Changes to an antibody Fv against an Actinomycetes ricin B lectin domain

Target, a ricin B lectin domain-containing protein: MPAPQASKGASTITGSGGKCLAAGPVTLYGGTALQLYDCDGSASQNWSVASDGSLRSRGECMDVRDAGTVNGSQVQLFSCNTTPAQHWTYTSRRELVNPQSGRCLDADRLEIWDCTGGTDQKWTLPSP

Starting Fv, with heavy (HC) and light (LC) chains each numbered sequentially: VH: EVQLVESGGGLVQPGGSLRLSCAASGFNISDGSMSWVRQAPGKGLEWVATISGGGGSTYYLDSVKGRFTISRDSSKNTLYLQMNSLRAEDTAVYYCAPSGQNGFPYWGQGTLVTVSS VL: DIQMTQSPSSLSASVGDRVTITCKASQNIANLLAWYQQKPGKAPKTLIYLASKLATGVPSRFSGSGSGTDFTLTISSLQPEDFATYFCLQSLNFTSTFGQGTKVEIK

Modelled complex:
């Protein structure tokens, strides 16, 4: 798989409709919900691509909740723990794939889903 | 305020059935995973079943697979455990709880199931 | 399934004693371990989550440490209200496993 596309000066992950991935509220279930909002430059929309395959915001990692592998498993921000639930591969098709599940981050409900090639599964990452 | 109230326990003969309910308030049970945990009298805690948020995938303790079914009704904010083909070893207090990588942050009071001839 | 081996099964201690309880996981569970306290007739109460983080309202005499496979709960100076049964829990994925419990009794 090719490396994530470099984007000088960007700190956002953008997806469907040109919206920005944002950290939302902390949930009862221990992680921070993810949301897709109009880009507003706030710290909640600030992401980095780490060399270990993790995607980070505010010192935490993009995480498939409970190490789920099936369609509809929720994606959240969670304490970085180096498990496969926190590993992501950015593909030449602009997909964010969780290799443990083989599934793609989907913007519709911020979950992993079978990779469809649809616009809800296309993302632009910040430069590493 | 998070509240969880289990009900539906009782005395049942081996081979019988019961349906446990867990009425939740203070949060939406469909937003994340919910679990049942049991404790036999004088014994330790044992995880029984989990239903995930979103797609509702289900997971079971091996000894209850095929006999127990976890489900929820989002409109009533209620979790269920359908228990069929009950055995003496299923005798326990059954707790419901939201569940996740941080464990079980809140627990109900439990409901007692006694399986005895 | 991930097996959690908790030791000791029981212990007797006096008020003021330092108490240490251990859990060992059969495989690497990162820091996804919680500790619970349970008193007779009551539901369990969270003490520690993510191996070392103190739950809200839990006294600072409780602490947790470890990662990977070996974890420890420490009560630095045992108080009368700490006589209870303690359980560890792994929460790596949707299936959870408890240790068998440690009963802490007054000497």
């Amino acid at each position: 798989m090719p490396a994530p596309q470099a984007s000088k000066g960007a700190s956002t992950i953008t997806g469907s409709g040109g919206k920005c991935l944002a950290a939302g509220p902390v949930t009862l279930y221990g992680g921070t919900a993810l949301q897709l909002y109009d880009c507003d430059g706030s710290a909640s929309q600030n992401w980095s691509v780490a060399s270990d395959g993790s995607l980070r915001s505010r010192g935490e990692c993009m995480d498939v909740r409970d190490a789920g592998t099936v369609n509809g498993s929720q994606v959240q921000l969670f304490s970085c723990n180096t498990t496969p639930a926190q590993h992501w591969t950015y593909t030449s098709r602009r997909e964010l794939v969780n290799p443990q599940s083989g599934r793609c981050l989907d913007a519709d409900r911020l979950e992993i889903w079978d990779c469809t090639g649809g616009t809800d599964q296309k993302w632009t990452l910040p430069s590493p | 305020e998070v509240q969880l109230v289990e009900s539906g326990g009782g005395l049942v003969q081996p081979g019988g059935s019961l349906r446990l309910s867990c009425a939740a308030s203070g949060f939406n049970i469909s937003d994340g995973s919910m679990s049942w945990v049991r404790q036999a009298p004088g014994k330790g805690l044992e995880w029984v079943a989990t239903i995930s948020g979103g797609g509702g995938s289900t997971y079971y303790l091996d000894s209850v697979k095929g006999r127990f079914t976890i489900s929820r009704d989002s409109s009533k904010n209620t979790l269920y455990l359908q228990m069929n083909s009950l055995r003496a070893e299923d005798t326990a207090v059954y707790y419901c709880a939201p569940s996740g990588q941080n464990g079980f942050p809140y627990w109900g009071q439990g409901t007692l199931v006694t399986v005895s001839s | 399934d991930i097996q959690m081996t908790q030791s000791p099964s029981s212990l007797s201690a006096s008020v003021g004693d330092r108490v240490t309880i251990t859990c060992k996981a059969s495989q690497n569970i990162a820091n996804l371990l919680a500790w619970y306290q349970q008193k007779p007739g009551k539901a369990p109460k969270t003490l520690i989550y993510l191996a070392s983080k103190l739950a809200t309202g839990v006294p600072s005499r409780f602490s947790g440490s470890g990662s990977g496979t070996d974890f420890t709960l420490t009560i630095s100076s045992l108080q009368p209200e700490d006589f209870a049964t303690y359980f560890c829990l792994q929460s790596l994925n949707f299936t959870s496993t408890f240790g068998q419990g440690t009963k802490v009794e007054i000497k």

All structures and binding effects described here were computed, not measured.

The first design combined HC I29L in CDR-H1 with HC S57N in CDR-H2 and ranked far worse than the starting Fv. The original residues only grazed target Y29 and V70, respectively. No reliable pose emerged, and such marginal contacts did not explain the loss.

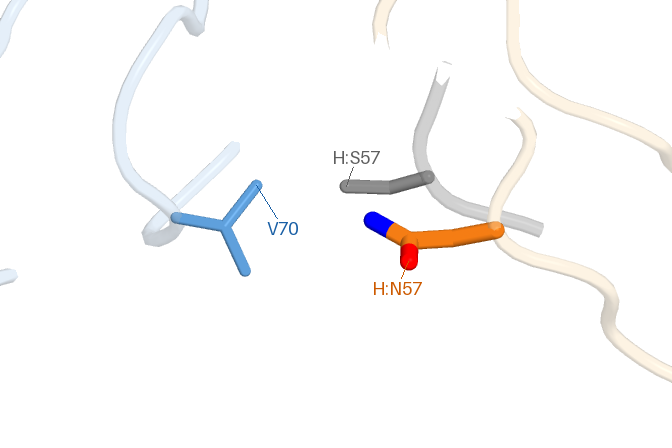
HC S57N near target V70, with the old side chain gray, the new one orange and target residues blue. Throughout, dashed lines are the polar contacts of just the one model drawn; the text counts only contacts that most of the models share.

HC Q101R and HC N102S, both in CDR-H3, outperformed the starting Fv in silico, and this design became the parent. R101 kept the backbone hydrogen bond to target D66 and packing on D66 and F78, but exchanged glutamine's other contacts, including bonds to D63 and Q76, for packing and a hydrogen bond at T83. S102 traded packing on target F78 for a bond to the Y29 backbone. Elsewhere, LC N31 gained a hydrogen bond to target S79 and LC K53 a salt bridge with E60, while HC S33 lost its bond to D66. Neither change could be credited alone.

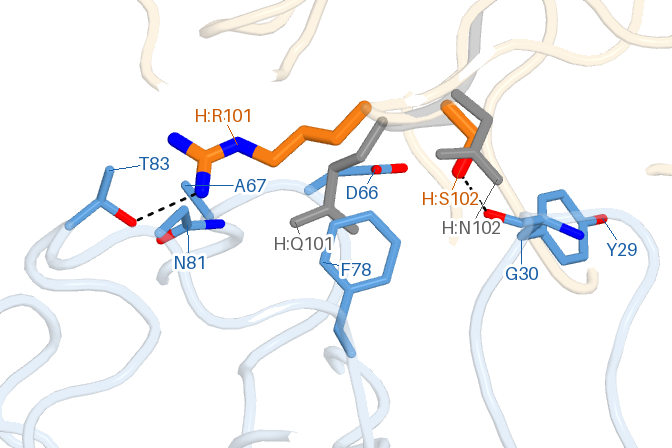
HC Q101R and N102S with target Y29, D66, F78 and T83.

LC N31L in CDR-L1 and LC T95P in CDR-L3 were predicted to diminish binding. Leucine could not reproduce asparagine's hydrogen bond to target S79, a plausible cost. Position 95 made no lasting contact in either form, although packing by neighboring LC F94 on target D66 was lost, as was that of HC R101 on T83.

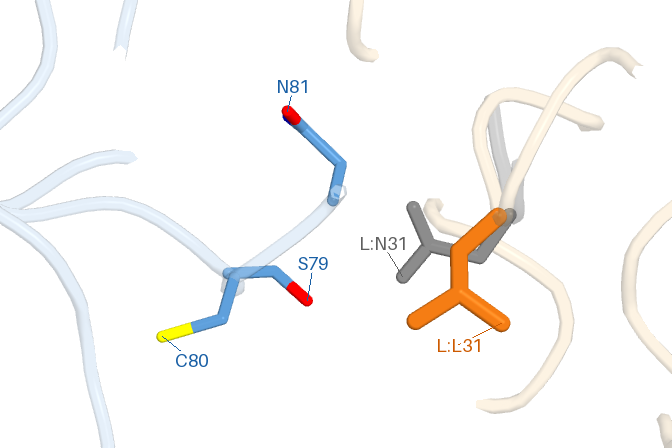
LC N31L beside target S79, C80 and N81.

HC S102R alone ranked far worse and yielded no dependable pose. Serine had bonded to the target Y29 backbone, and the much longer arginine probably did not fit there.

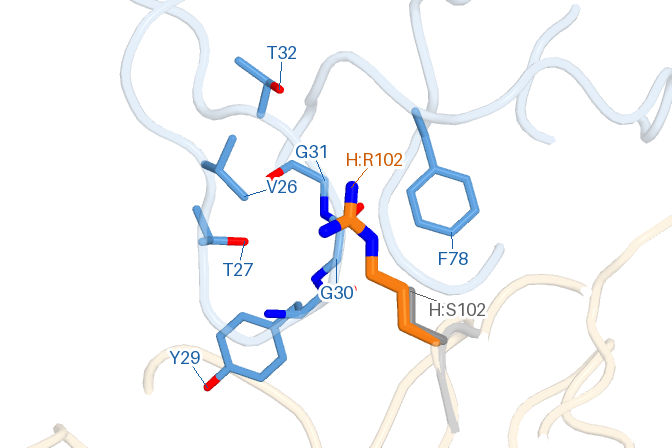
HC S102R overlaid on the parent's pose, near target Y29, G30 and F78.

With HC D31V and HC G32Y in CDR-H1, the design was expected to be a weaker binder. Tyrosine packed on target L28 and Y29, but the backbone hydrogen bonds from HC 31 to target R65 and from HC 32 to Y29 disappeared, along with the salt bridge to E60. The added packing apparently did not compensate.

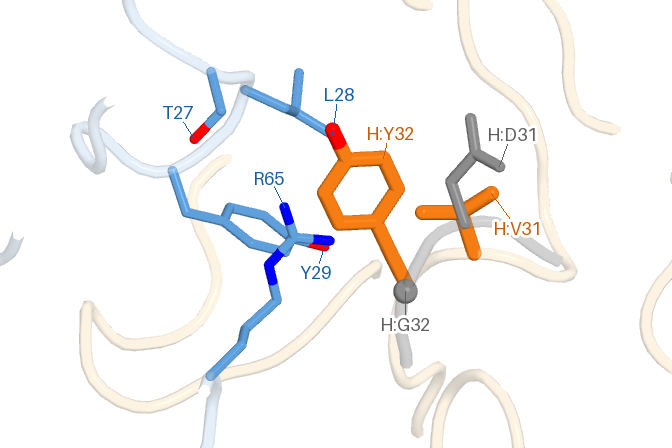
HC G32Y and D31V with target L28, Y29 and R65.

HC G32D paired with HC Y106S in CDR-H3 underperformed in silico. Aspartate packed on and hydrogen-bonded to target Y29 and formed a salt bridge with R65, but glycine's backbone bond was again lost. Position 106 only brushed target L28 before and after, while HC F27 stopped packing on it. The new polar contacts may have come at the price of a displaced loop.

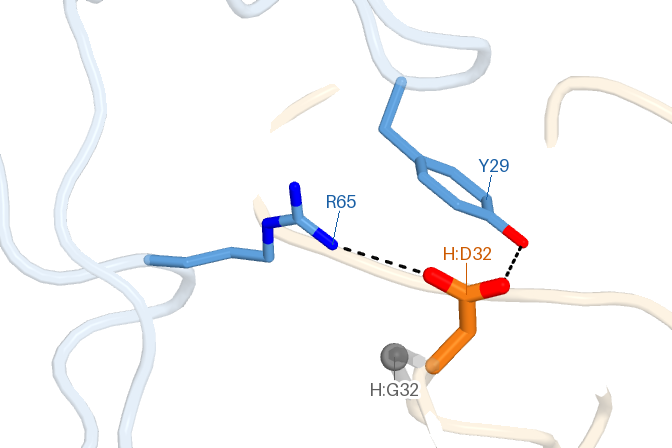
HC G32D with target Y29 and R65.

LC A30Y and LC L32D in CDR-L1 ranked far worse, with no credible pose. Alanine had packed on target N81, and leucine had lightly touched F78 and N81. Added bulk, or a charge beside the F78 ring, could have been responsible.

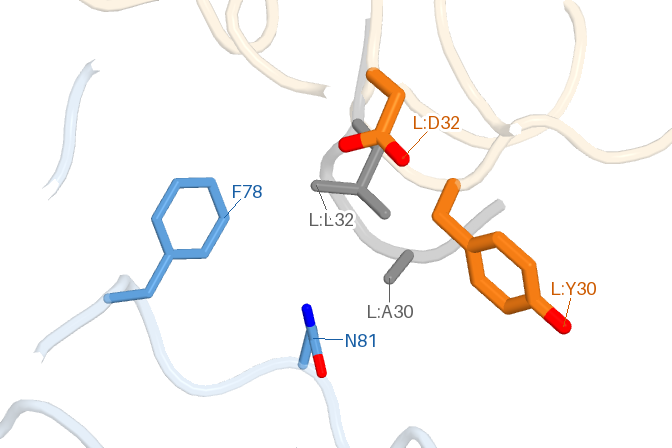
LC A30Y and L32D near target F78 and N81.

LC F94L in CDR-L3 was predicted to boost binding and was carried into the parent. Phenylalanine had packed on target D66 and G68, whereas leucine packed only on D66. The contacts did not explain the gain, though the smaller side chain may have fitted this loop more easily.

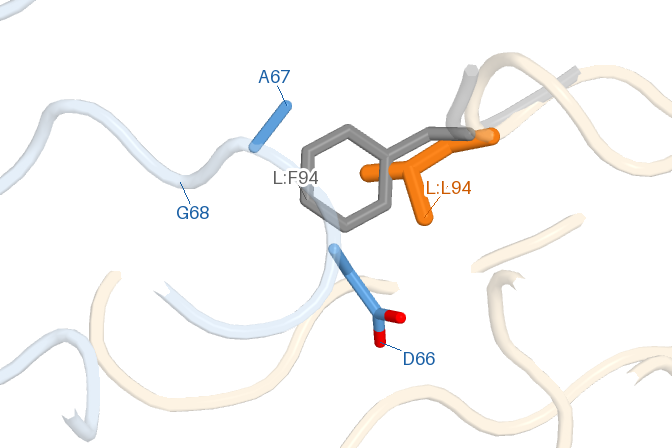
LC F94L beside target D66, A67 and G68.

HC S57P ranked about level with the parent and was not retained. Neither serine nor proline engaged the target consistently, in keeping with a peripheral position.

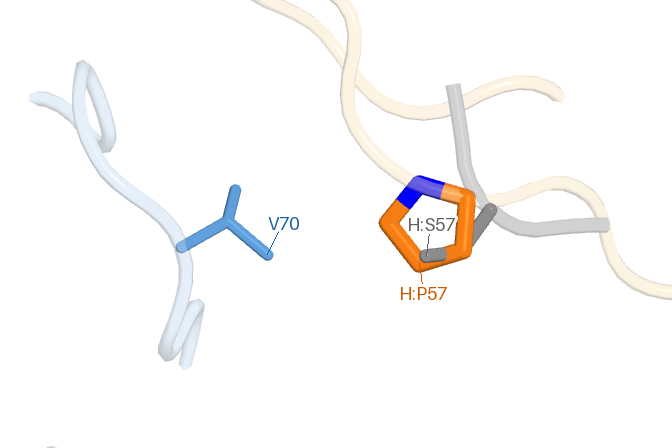
HC S57P near target V70.

HC S57P combined with HC G100S in CDR-H3 was expected to be a stronger binder, and both changes entered the parent. Glycine had only skimmed target D66, whereas serine packed on Y29 and hydrogen-bonded to its backbone. LC L32 also gained packing on target F78. Because P57 still made no steady contact and had been neutral alone, S100 was the likely source of the gain.

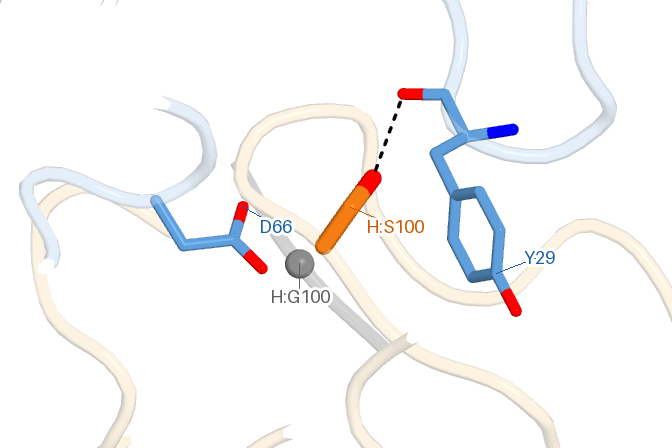
HC G100S with target Y29 and D66.

HC G32F alone ranked worse. The ring packed on target L28 and Y29, but both HC 32 and HC S100 lost their hydrogen bonds to Y29. This isolated change suggested that glycine allowed a close backbone approach worth more than aromatic packing.

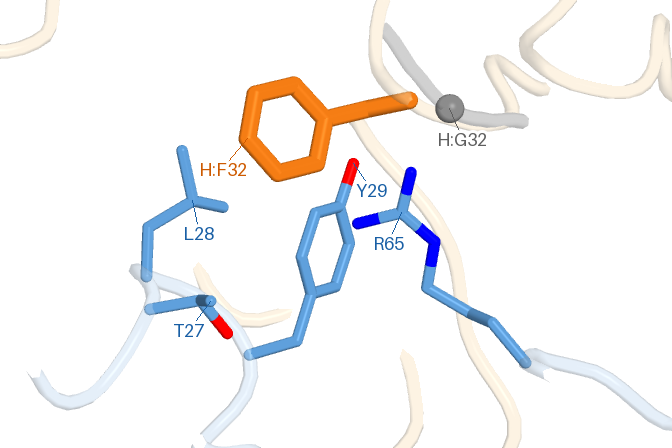
HC G32F with target L28, Y29 and R65.

HC G32R and HC S100E were predicted to diminish binding greatly. Both positions lost their bonds to target Y29. E100 formed a salt bridge with target R65 but lay near the like-charged D66, while R32 lay near R65, so repulsion probably contributed. HC F27 and P98 also lost their packing on target L28, although LC Y49 gained contacts with L28 and Y29.

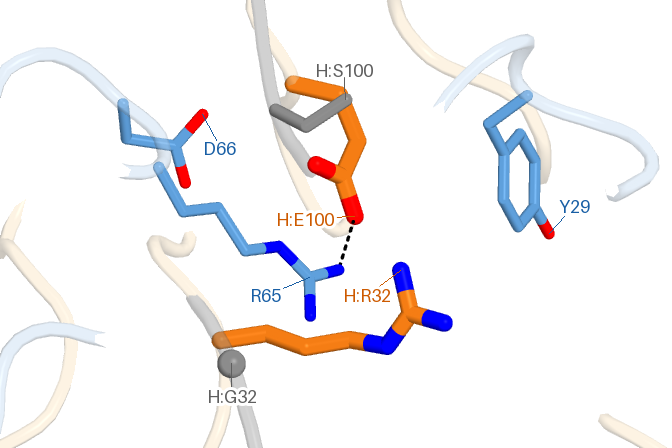
HC S100E and G32R with target Y29, R65 and D66.

LC A30H together with LC L50Y in CDR-L2 underperformed by a wide margin in silico. Histidine replaced a faint contact at target N81 with hydrogen bonds to the N81 backbone and T82, plus packing on T83. Tyrosine kept leucine's packing on target F78, reached S79 and bonded to the G30 backbone. However, the salt bridge from LC K53 to target E60 was lost, perhaps because the larger residues shifted the light chain.

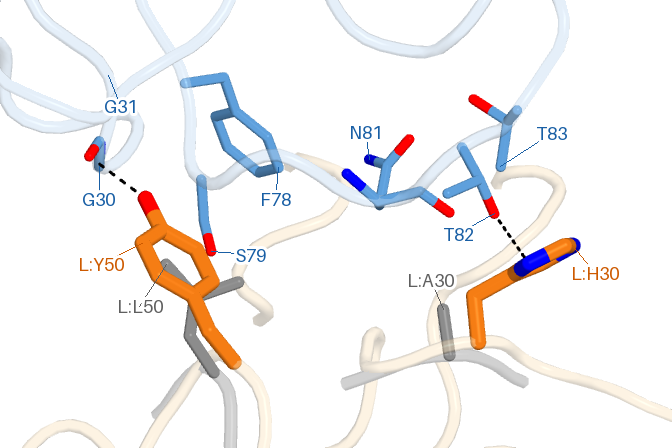
LC L50Y and A30H with target G30, F78, S79, N81, T82 and T83.

HC R101Q with LC A30G ranked far worse. Glutamine kept the packing and backbone bond at target D66 but lost arginine's packing on F78 and bond to T83. Glycine gave up only a slight contact with target N81, which made the loss of arginine the likelier cause.

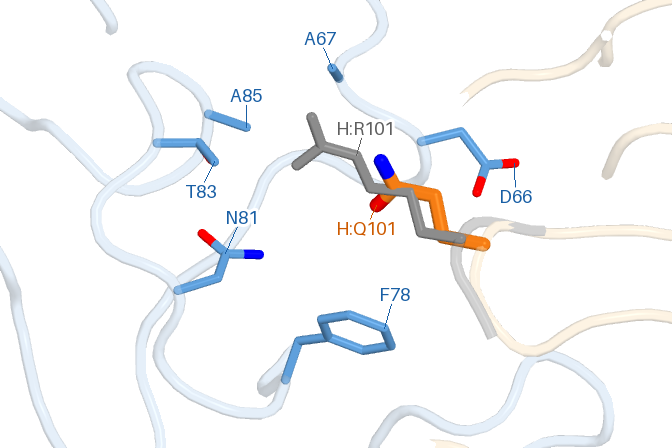
HC R101Q with target D66, F78 and T83.

The design carrying HC F27A and HC G32A in CDR-H1 was expected to be a much weaker binder. A27 retained little of phenylalanine's packing on target L28. A32 packed on target Y29 but, like the larger replacements, lacked glycine's backbone bond. LC L32 packing on target F78 and the E60 salt bridge were also lost.

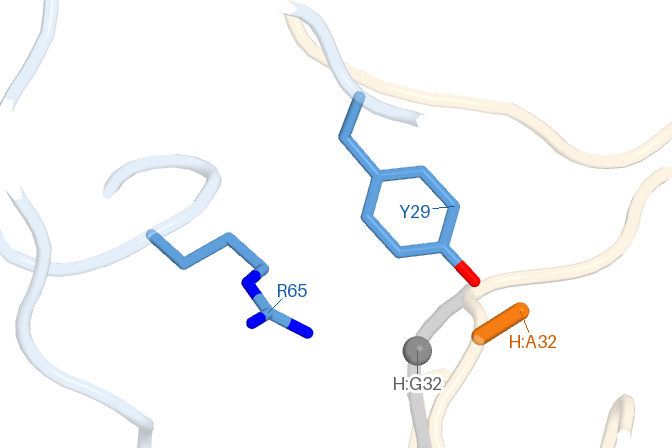
HC G32A with target Y29 and R65.

HC R101T and LC A30K were predicted to diminish binding sharply. Threonine held target D66 but no longer reached F78 or T83. Lysine, unlike alanine, packed on target N81 and T83 and bonded to T82, without rescuing the design. This again pointed to arginine's reach, although LC 30 had changed in both tests.

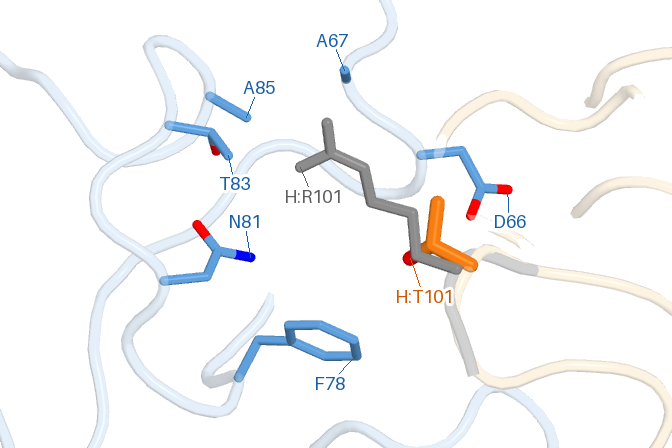
HC R101T with target D66, F78 and T83.

HC S99D and HC S100G in CDR-H3 ranked far worse, and no pose could be assigned with confidence. S99 had lain loosely against target Y29 and D66, so aspartate may have been repelled by D66. Glycine also removed the side chain that had engaged the target Y29 backbone.

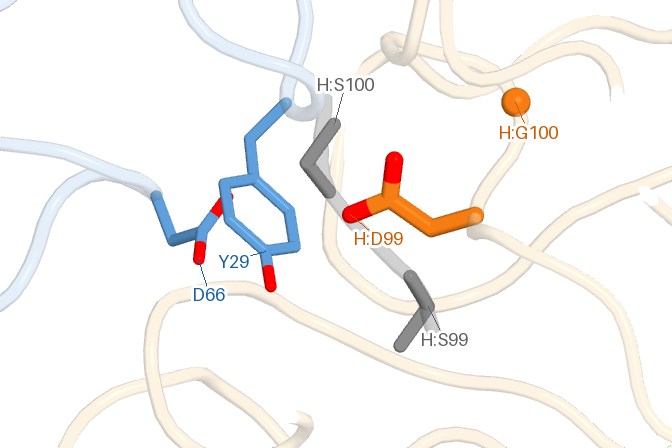
HC S99D and S100G near target Y29 and D66.

The best design carried HC S57P, G100S, Q101R and N102S with LC F94L. It ranked far better than the starting Fv and had a confidently predicted interface.

Final Fv: VH: EVQLVESGGGLVQPGGSLRLSCAASGFNISDGSMSWVRQAPGKGLEWVATISGGGGPTYYLDSVKGRFTISRDSSKNTLYLQMNSLRAEDTAVYYCAPSSRSGFPYWGQGTLVTVSS VL: DIQMTQSPSSLSASVGDRVTITCKASQNIANLLAWYQQKPGKAPKTLIYLASKLATGVPSRFSGSGSGTDFTLTISSLQPEDFATYFCLQSLNLTSTFGQGTKVEIK

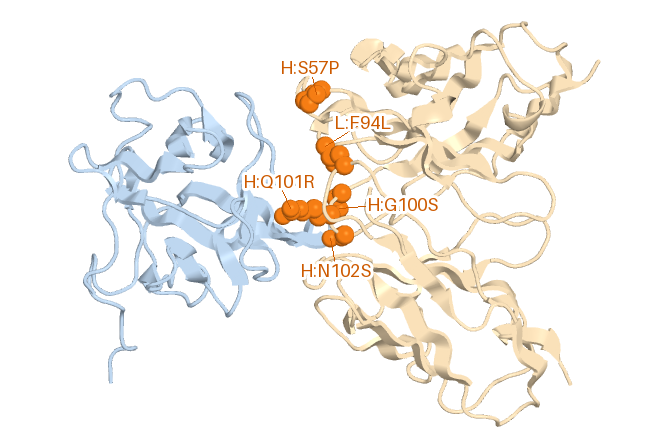
The final complex, with the target pale blue, the binder pale orange and side chains differing from the start as orange spheres.

Overall, the predictions favored small residues around target Y29: glycine at HC 32 for a backbone hydrogen bond, and serines at HC 100 and 102 to bond to the target backbone. They favored a long arginine at HC 101 spanning target D66, F78 and T83, and leucine over phenylalanine at LC 94 beside D66. Nonpolar packing came from HC F27, P98 and P105 on target L28 and from LC L32 and L50 on F78. Polar support came from the HC D31 backbone at target R65, LC N31 at S79 and LC K53 at E60.

The predictions disfavored every side chain tried at HC 32, arginine at HC 102 and like charges near target R65 or D66. Designs that shortened HC 101 or enlarged LC 30 and 50 also ranked worse, though always with more than one change. Extra contacts generally did not pay when they displaced the hydrogen bonds to target Y29 or the salt bridge with E60.